Biochemist: What surface does this nanobody cover on its target, a DUF3168 domain-containing protein from an unclassified Helicobacter? Here are the sequences, numbered sequentially rather than by an antibody scheme.

Target: MRISKLIQKFESIFKTLTPLSSPSLTQKGKYYVLEGVSKGQNQTFEADFKVLIAFNSLNKDMAAGLENLDLILQEIQNAQAPDSQTRIIFESLKLSSIHEGLFVYAIDLKMRIAQ

Starting nanobody: QVQLVESGGGLVQAGGTLKLSCAASGSISDWLEAAWYRQAPGKQRELVASIIFGDIIYYADSVKGRFTISKDNAENTLYLRMNSLKPEDTAVYYCKAIARVNKQVEFYWGQGTQVTVSS

Predicted complex (target, then binder):
């Protein structure tokens, strides 16, 4: 399986996320990162995705950050089994401070694909 | 199976105090978010206050300083203490929970409790 096909599948499920194109997160927004892919038994693949929802705590962004989190969590609930071969698994949700009032909700997901 | 049940609403005069409760009628052990929303007649439902991960608290500007959200983990109950109530606070108040259940995300909504503030 090509990594580009994994990414296309993930983006087809989570249409509001932007791939993180910088090694550091500096702006508010909704992002994803592919952190790794592993091959399981029985021709299965597991892709580790991190979803990042960044917002500024020094202004009125908190409400928008919470709305974005709720929307993504709803998409995860809706996408548990988006087709017969694909599963989305929610591993964790964490909040962290990066620097100078930028806060990030980080969601760890696994996308499991049987072939 | 989990249900959220709100209570503690009622009629109160302006300047008064109410304490809303939202009890979970089942086991929720991994809460991601607990929140209060309200909906006045003819208006959209709006977020009033929320607790994320049990310690990150948000308040809408319209209630900041007057309302206090809290959660009792031992009782699995979410609270909203509303002080200095105004007629503009008149609405149906709903509780919401988002939880991790068996490595999945689950959303729960209560049925609502009416709060009416008379001038």
């Amino acid at each position: 399986m090509r990594i580009s096909k994994l990414i296309q599948k993930f983006e087809s499920i989570f249409k509001t996320l932007t791939p993180l194109s910088s090694p550091s997160l500096t702006q508010k927004g909704k992002y994803y990162v592919l952190e790794g892919v592993s091959k399981g038994q029985n021709q299965t693949f597991e892709a580790d995705f991190k979803v990042l929802i960044a917002f500024n705590s020094l202004n009125k962004d908190m409400a928008a950050g919470l709305e974005n989190l709720d929307l993504i969590l709803q998409e995860i609930q809706n996408a548990q089994a988006p087709d017969s071969q694909t599963r989305i698994i929610f591993e964790s949700l964490k909040l962290s401070s990066i620097h100078e009032g930028l806060f990030v909700y980080a969601i760890d997901l696994k996308m499991r694909i049987a072939q | 199976q989990v249900q959220l049940v709100e209570s503690g609403g009622g009629l109160v005069q302006a300047g008064g105090t109410l304490k809303l409760s939202c009890a979970a009628s089942g086991s929720i052990s991994d809460w991601l978010e607990a929140a209060w929303y309200r909906q006045a007649p003819g208006k959209q439902r709006e977020l009033v206050a929320s607790i994320i991960f049990g310690d990150i608290i948000y308040y809408a500007d319209s209630v900041k300083g007057r309302f206090t959200i809290s959660k009792d983990n031992a009782e699995n109950t979410l609270y909203l203490r509303m002080n200095s109530l105004k007629p503009e606070d008149t609405a149906v108040y709903y509780c919401k929970a988002i939880a991790r259940v068996n490595k999945q995300v689950e959303f729960y909504w209560g049925q609502g409790t009416q709060v009416t503030v008379s001038s």

Structural biologist: It covers a helical face, including the target's L66, D70 and L73, and neighbouring strands bearing F90, L93 and Y105. All structures and binding effects here are inferred by computation, not observed.

Biochemist: The first round makes F107->T in the binder's CDR3. What happens?

Structural biologist: Computed binding goes down sharply. F107 rests against the target's L73 and Q74, and small, branched threonine probably cannot cover that patch. The variant has no reliable pose.

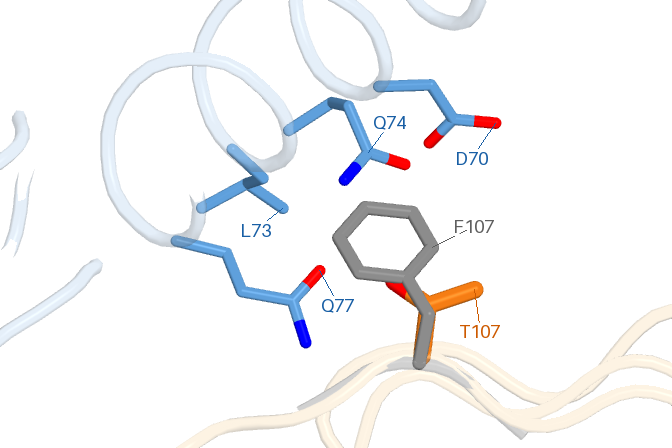
F107->T laid onto the earlier pose near target L73 and Q74, with the old side chain gray, the new orange and target residues blue. These views use one predicted model apiece and draw its polar contacts as dashes; the text follows the consensus of the predictions, so the two can differ.

Biochemist: And R100->S, in the same loop?

Structural biologist: Computed binding goes up, so this becomes the working design. Serine keeps arginine's contact with target F90 but drops its hydrogen bond to the E91 backbone, and binder V105 loses one to target Q77. Those losses don't explain a gain; perhaps a short side chain fits more easily.

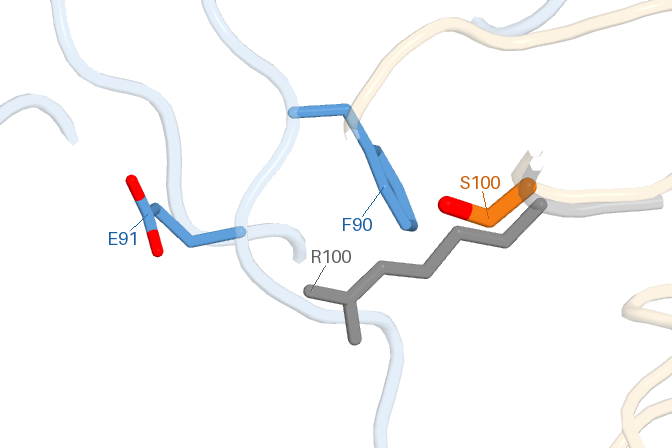
R100->S beside target F90 and E91.

Biochemist: What about F107->L?

Structural biologist: It sends computed binding far down, with no dependable pose. Leucine is hydrophobic too, so that property alone seems insufficient against target L73 and Q74.

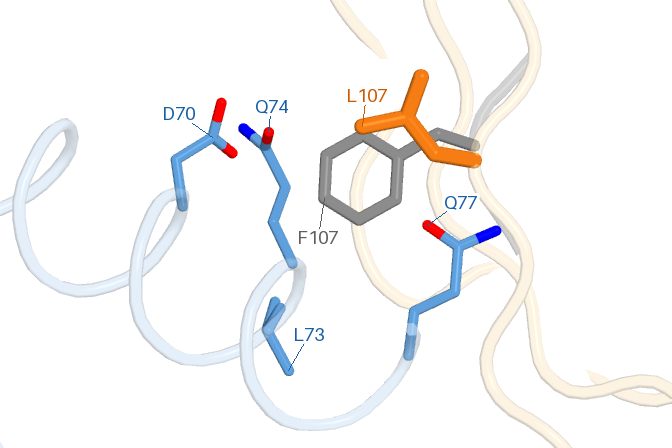
F107->L with target D70, L73, Q74 and Q77.

Biochemist: And F107->W?

Structural biologist: Computed binding again goes down steeply, and the placement is uncertain. Tryptophan is aromatic, but its double ring may be too large for phenylalanine's spot on the helix.

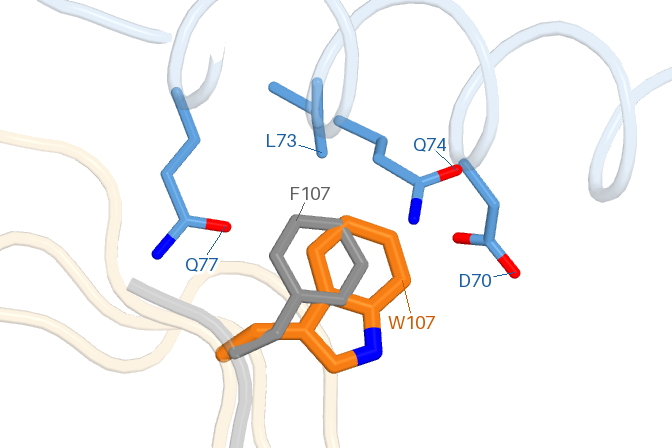
F107->W near target L73 and Q74.

Biochemist: How does K103->G in CDR3 fare?

Structural biologist: Computed binding holds about level, and lysine stays. Glycine gives up packing on target I89 and E91 and the salt bridge to E91, but retains the backbone-to-backbone hydrogen bond with F90. The main chain may matter more here than the charge.

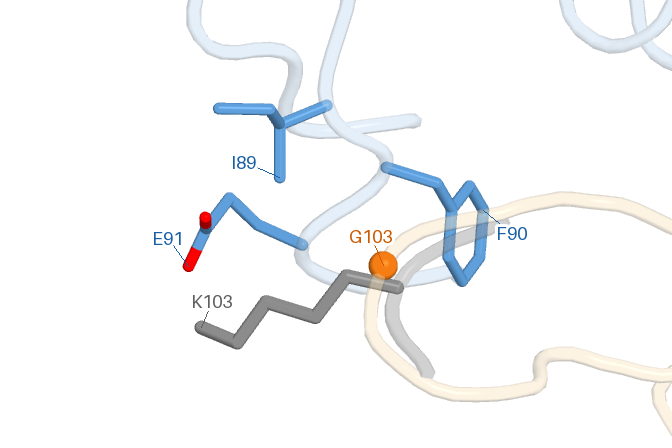
K103->G alongside target I89, F90 and E91.

Biochemist: What does I56->M do in CDR2?

Structural biologist: It takes computed binding up and is kept. Isoleucine only grazes target M62 and Y105 in the working design, whereas methionine nestles against both, plus F55, L66 and F103. Its longer, flexible chain seems to reach a hydrophobic patch that isoleucine leaves unfilled.

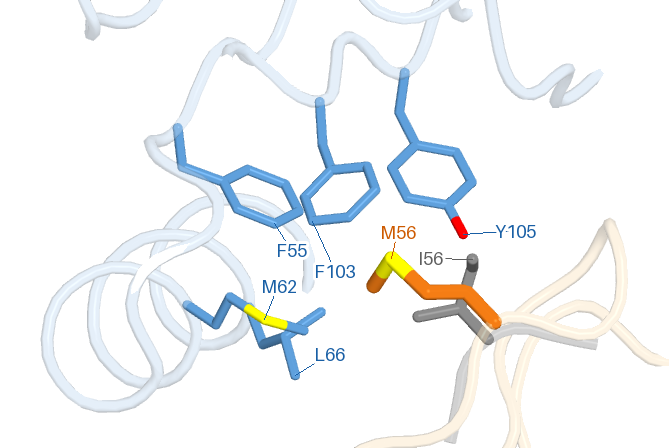
I56->M among target F55, M62, L66, F103 and Y105.

Biochemist: And nearby, I52->L?

Structural biologist: There is little movement in computed binding, so isoleucine remains. Both isomers lie against target L66 and Y105, and leucine's added contact with L69 brings no evident benefit.

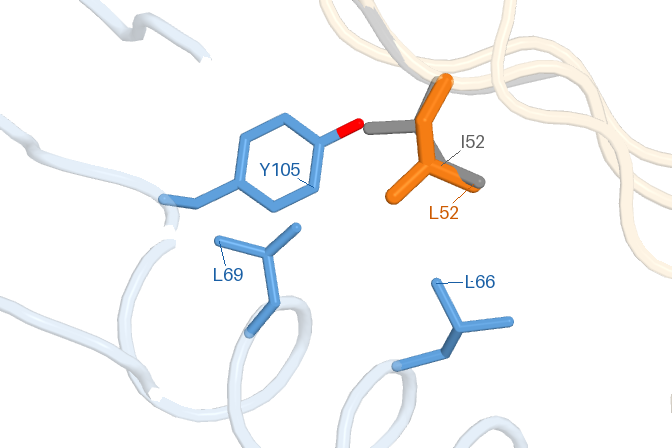
I52->L with target L66, L69 and Y105.

Biochemist: What comes of Y59->A in the binder's CDR2?

Structural biologist: Computed binding is essentially unchanged, and the change is set aside. Tyrosine and alanine each just brush the target's N59, so the ring probably contributes little.

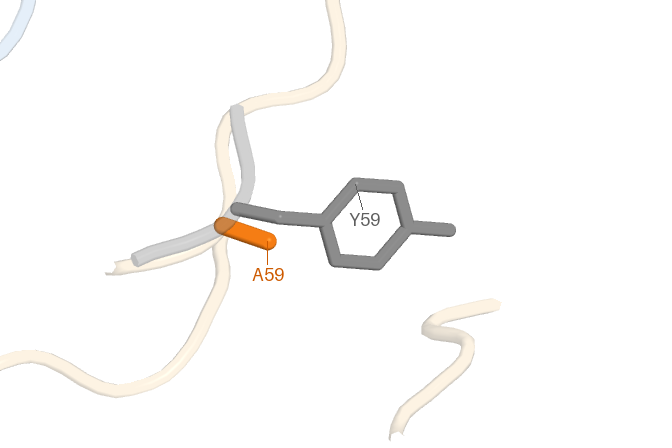
Y59->A, with no target residue close enough to draw.

Biochemist: How about F53->L, also in CDR2?

Structural biologist: Up goes computed binding, and leucine joins the working design. It preserves phenylalanine's contacts with target L93 and K94 and adds Y105. A smaller hydrophobic group may settle better against these strands.

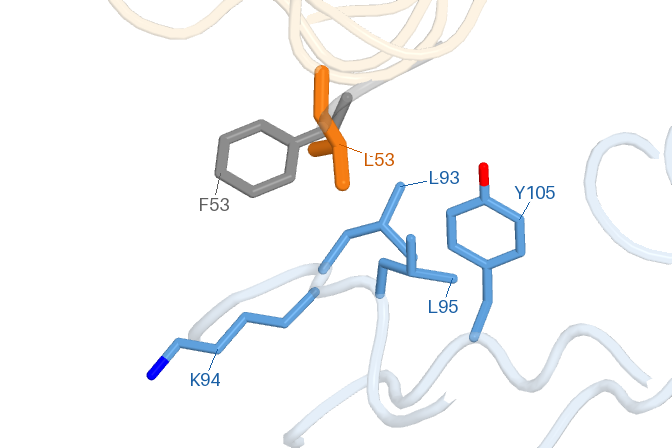
F53->L against target L93, K94, L95 and Y105.

Biochemist: Back in CDR3, what does F107->H give?

Structural biologist: A large step down in computed binding. Histidine still meets target L73 and Q74 and adds packing and hydrogen bonds with Q77. Elsewhere, binder M56 regains a lapsed contact with target L66, while binder Y59 loses a backbone hydrogen bond it has been making to target N59. The contacts don't explain so large a fall, though a polar ring may suit L73 poorly.

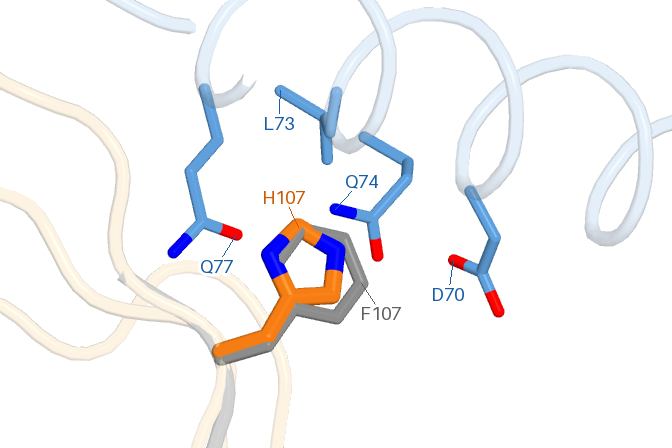
F107->H near target L73, Q74 and Q77.

Biochemist: And Y58->D in CDR2?

Structural biologist: Computed binding goes down heavily. Tyrosine spans target N59, M62, A63 and L66, while aspartate reaches only L66, and binder Y59 and D61 lose their hydrogen bonds to target N59. A short, charged group is probably poor cover for this largely nonpolar stretch.

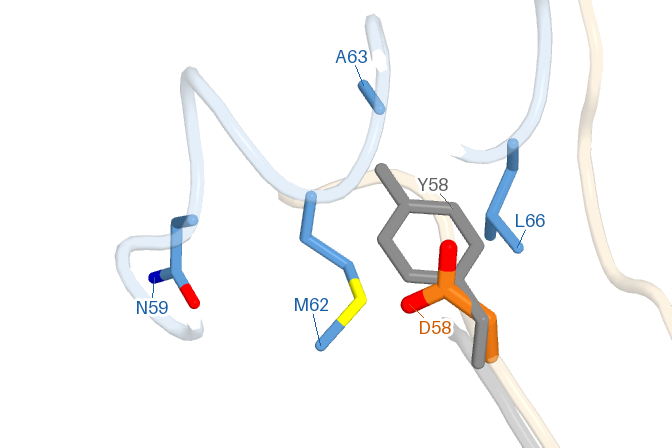
Y58->D facing target N59, M62, A63 and L66.

Biochemist: What follows from I98->H in CDR3?

Structural biologist: Computed binding goes a long way down, and no trustworthy pose emerges. Isoleucine sits on target L73, where a more polar, differently shaped side chain presumably fits badly.

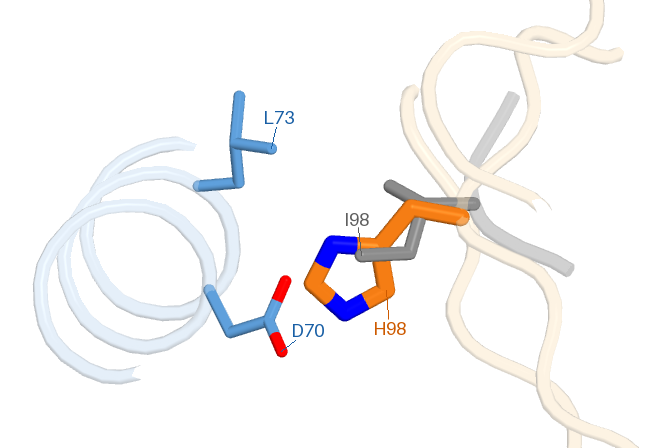
I98->H near target D70 and L73.

Biochemist: And F107->D?

Structural biologist: This brings computed binding far down, leaving the pose unresolved. Aspartate removes the ring from target L73 and Q74 and could put negative charge near D70. With smaller, larger and more polar replacements all faring badly, phenylalanine's particular shape and hydrophobicity seem to count.

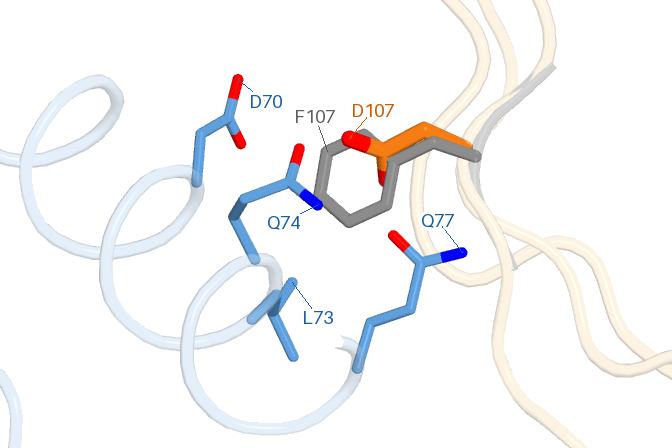
F107->D laid onto the earlier pose near target D70, L73, Q74 and Q77.

Biochemist: What is the effect of K96->N in CDR3?

Structural biologist: Computed binding goes down greatly. Lysine forms a salt bridge with target D70; short, neutral asparagine holds no lasting contact. Binder M56 and F107 pick up target L66 and Q77 respectively, but binder Y58, Y59 and D61 all let go of target N59. The charge pair probably anchors the interface, especially with the binder's acidic E33 also near D70.

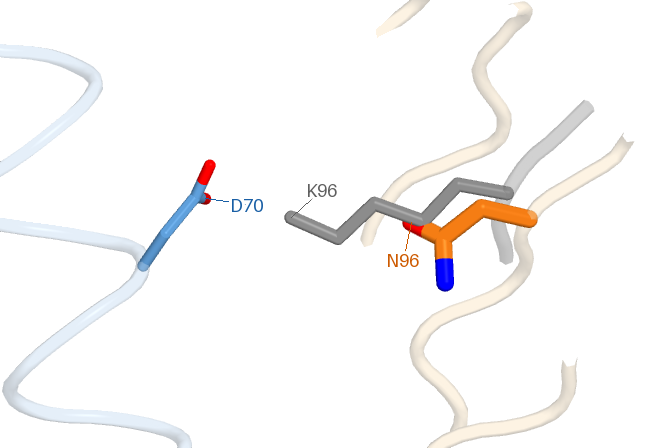
K96->N opposite target D70.

Biochemist: And the binder's Y59->N?

Structural biologist: Computed binding scarcely moves, so tyrosine is retained. Its backbone hydrogen bond to target N59 gives way to a glancing contact, suggesting that bond alone matters little.

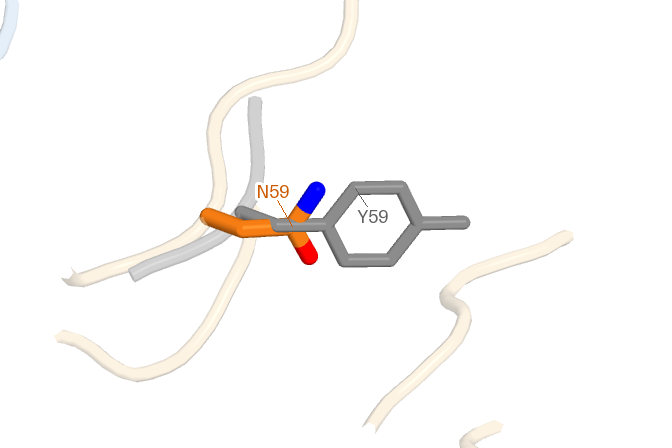
Y59->N, with no target residue near enough to show.

Biochemist: What about L53->V in CDR2 together with Q104->R in CDR3?

Structural biologist: With the pair, computed binding goes up, and both are carried forward. Valine stays on target L93, loses K94, and exchanges packing on Y105 for a backbone hydrogen bond to it. Arginine leans on target Q80 as glutamine does, but without the hydrogen bond. Valine's compactness may let the backbone approach, though neither change can be credited alone.

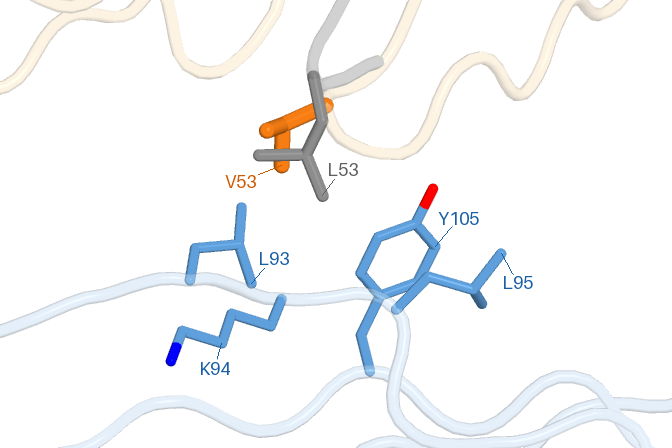
L53->V with target L93, K94, L95 and Y105.

Biochemist: Which design comes out best overall?

Structural biologist: That one, carrying R100->S, I56->M, Q104->R and valine in place of the original F53. Its computed binding is far above the start's, with a confidently predicted interface.

Final nanobody: QVQLVESGGGLVQAGGTLKLSCAASGSISDWLEAAWYRQAPGKQRELVASIIVGDMIYYADSVKGRFTISKDNAENTLYLRMNSLKPEDTAVYYCKAIASVNKRVEFYWGQGTQVTVSS

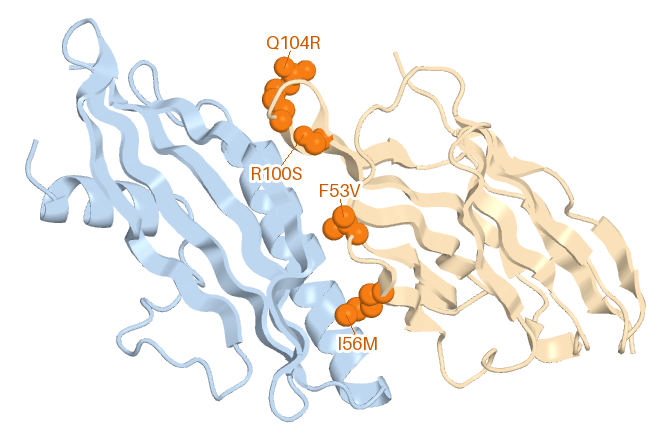
The final complex, with the target pale blue, the binder pale orange and side chains differing from the start as orange spheres.

Biochemist: So what does this target want from a binder?

Structural biologist: Along the helical face, the predictions favor binder F107 and I98 covering target L73, the positive K96 paired with target D70, and the broad ring of Y58 over target M62, A63 and L66. They also favor a long, flexible methionine at binder position 56, reaching target F55, F103 and Y105, a compact hydrophobic residue at 53 against target L93, and serine over arginine at 100.

Binder position 52 accepts isoleucine or leucine, and the side chains at 59 and 103 look dispensable. The predictions argue against replacing binder F107, neutralizing K96, or putting charged or polar groups at 58 and 98, where the target offers mostly hydrophobic surface.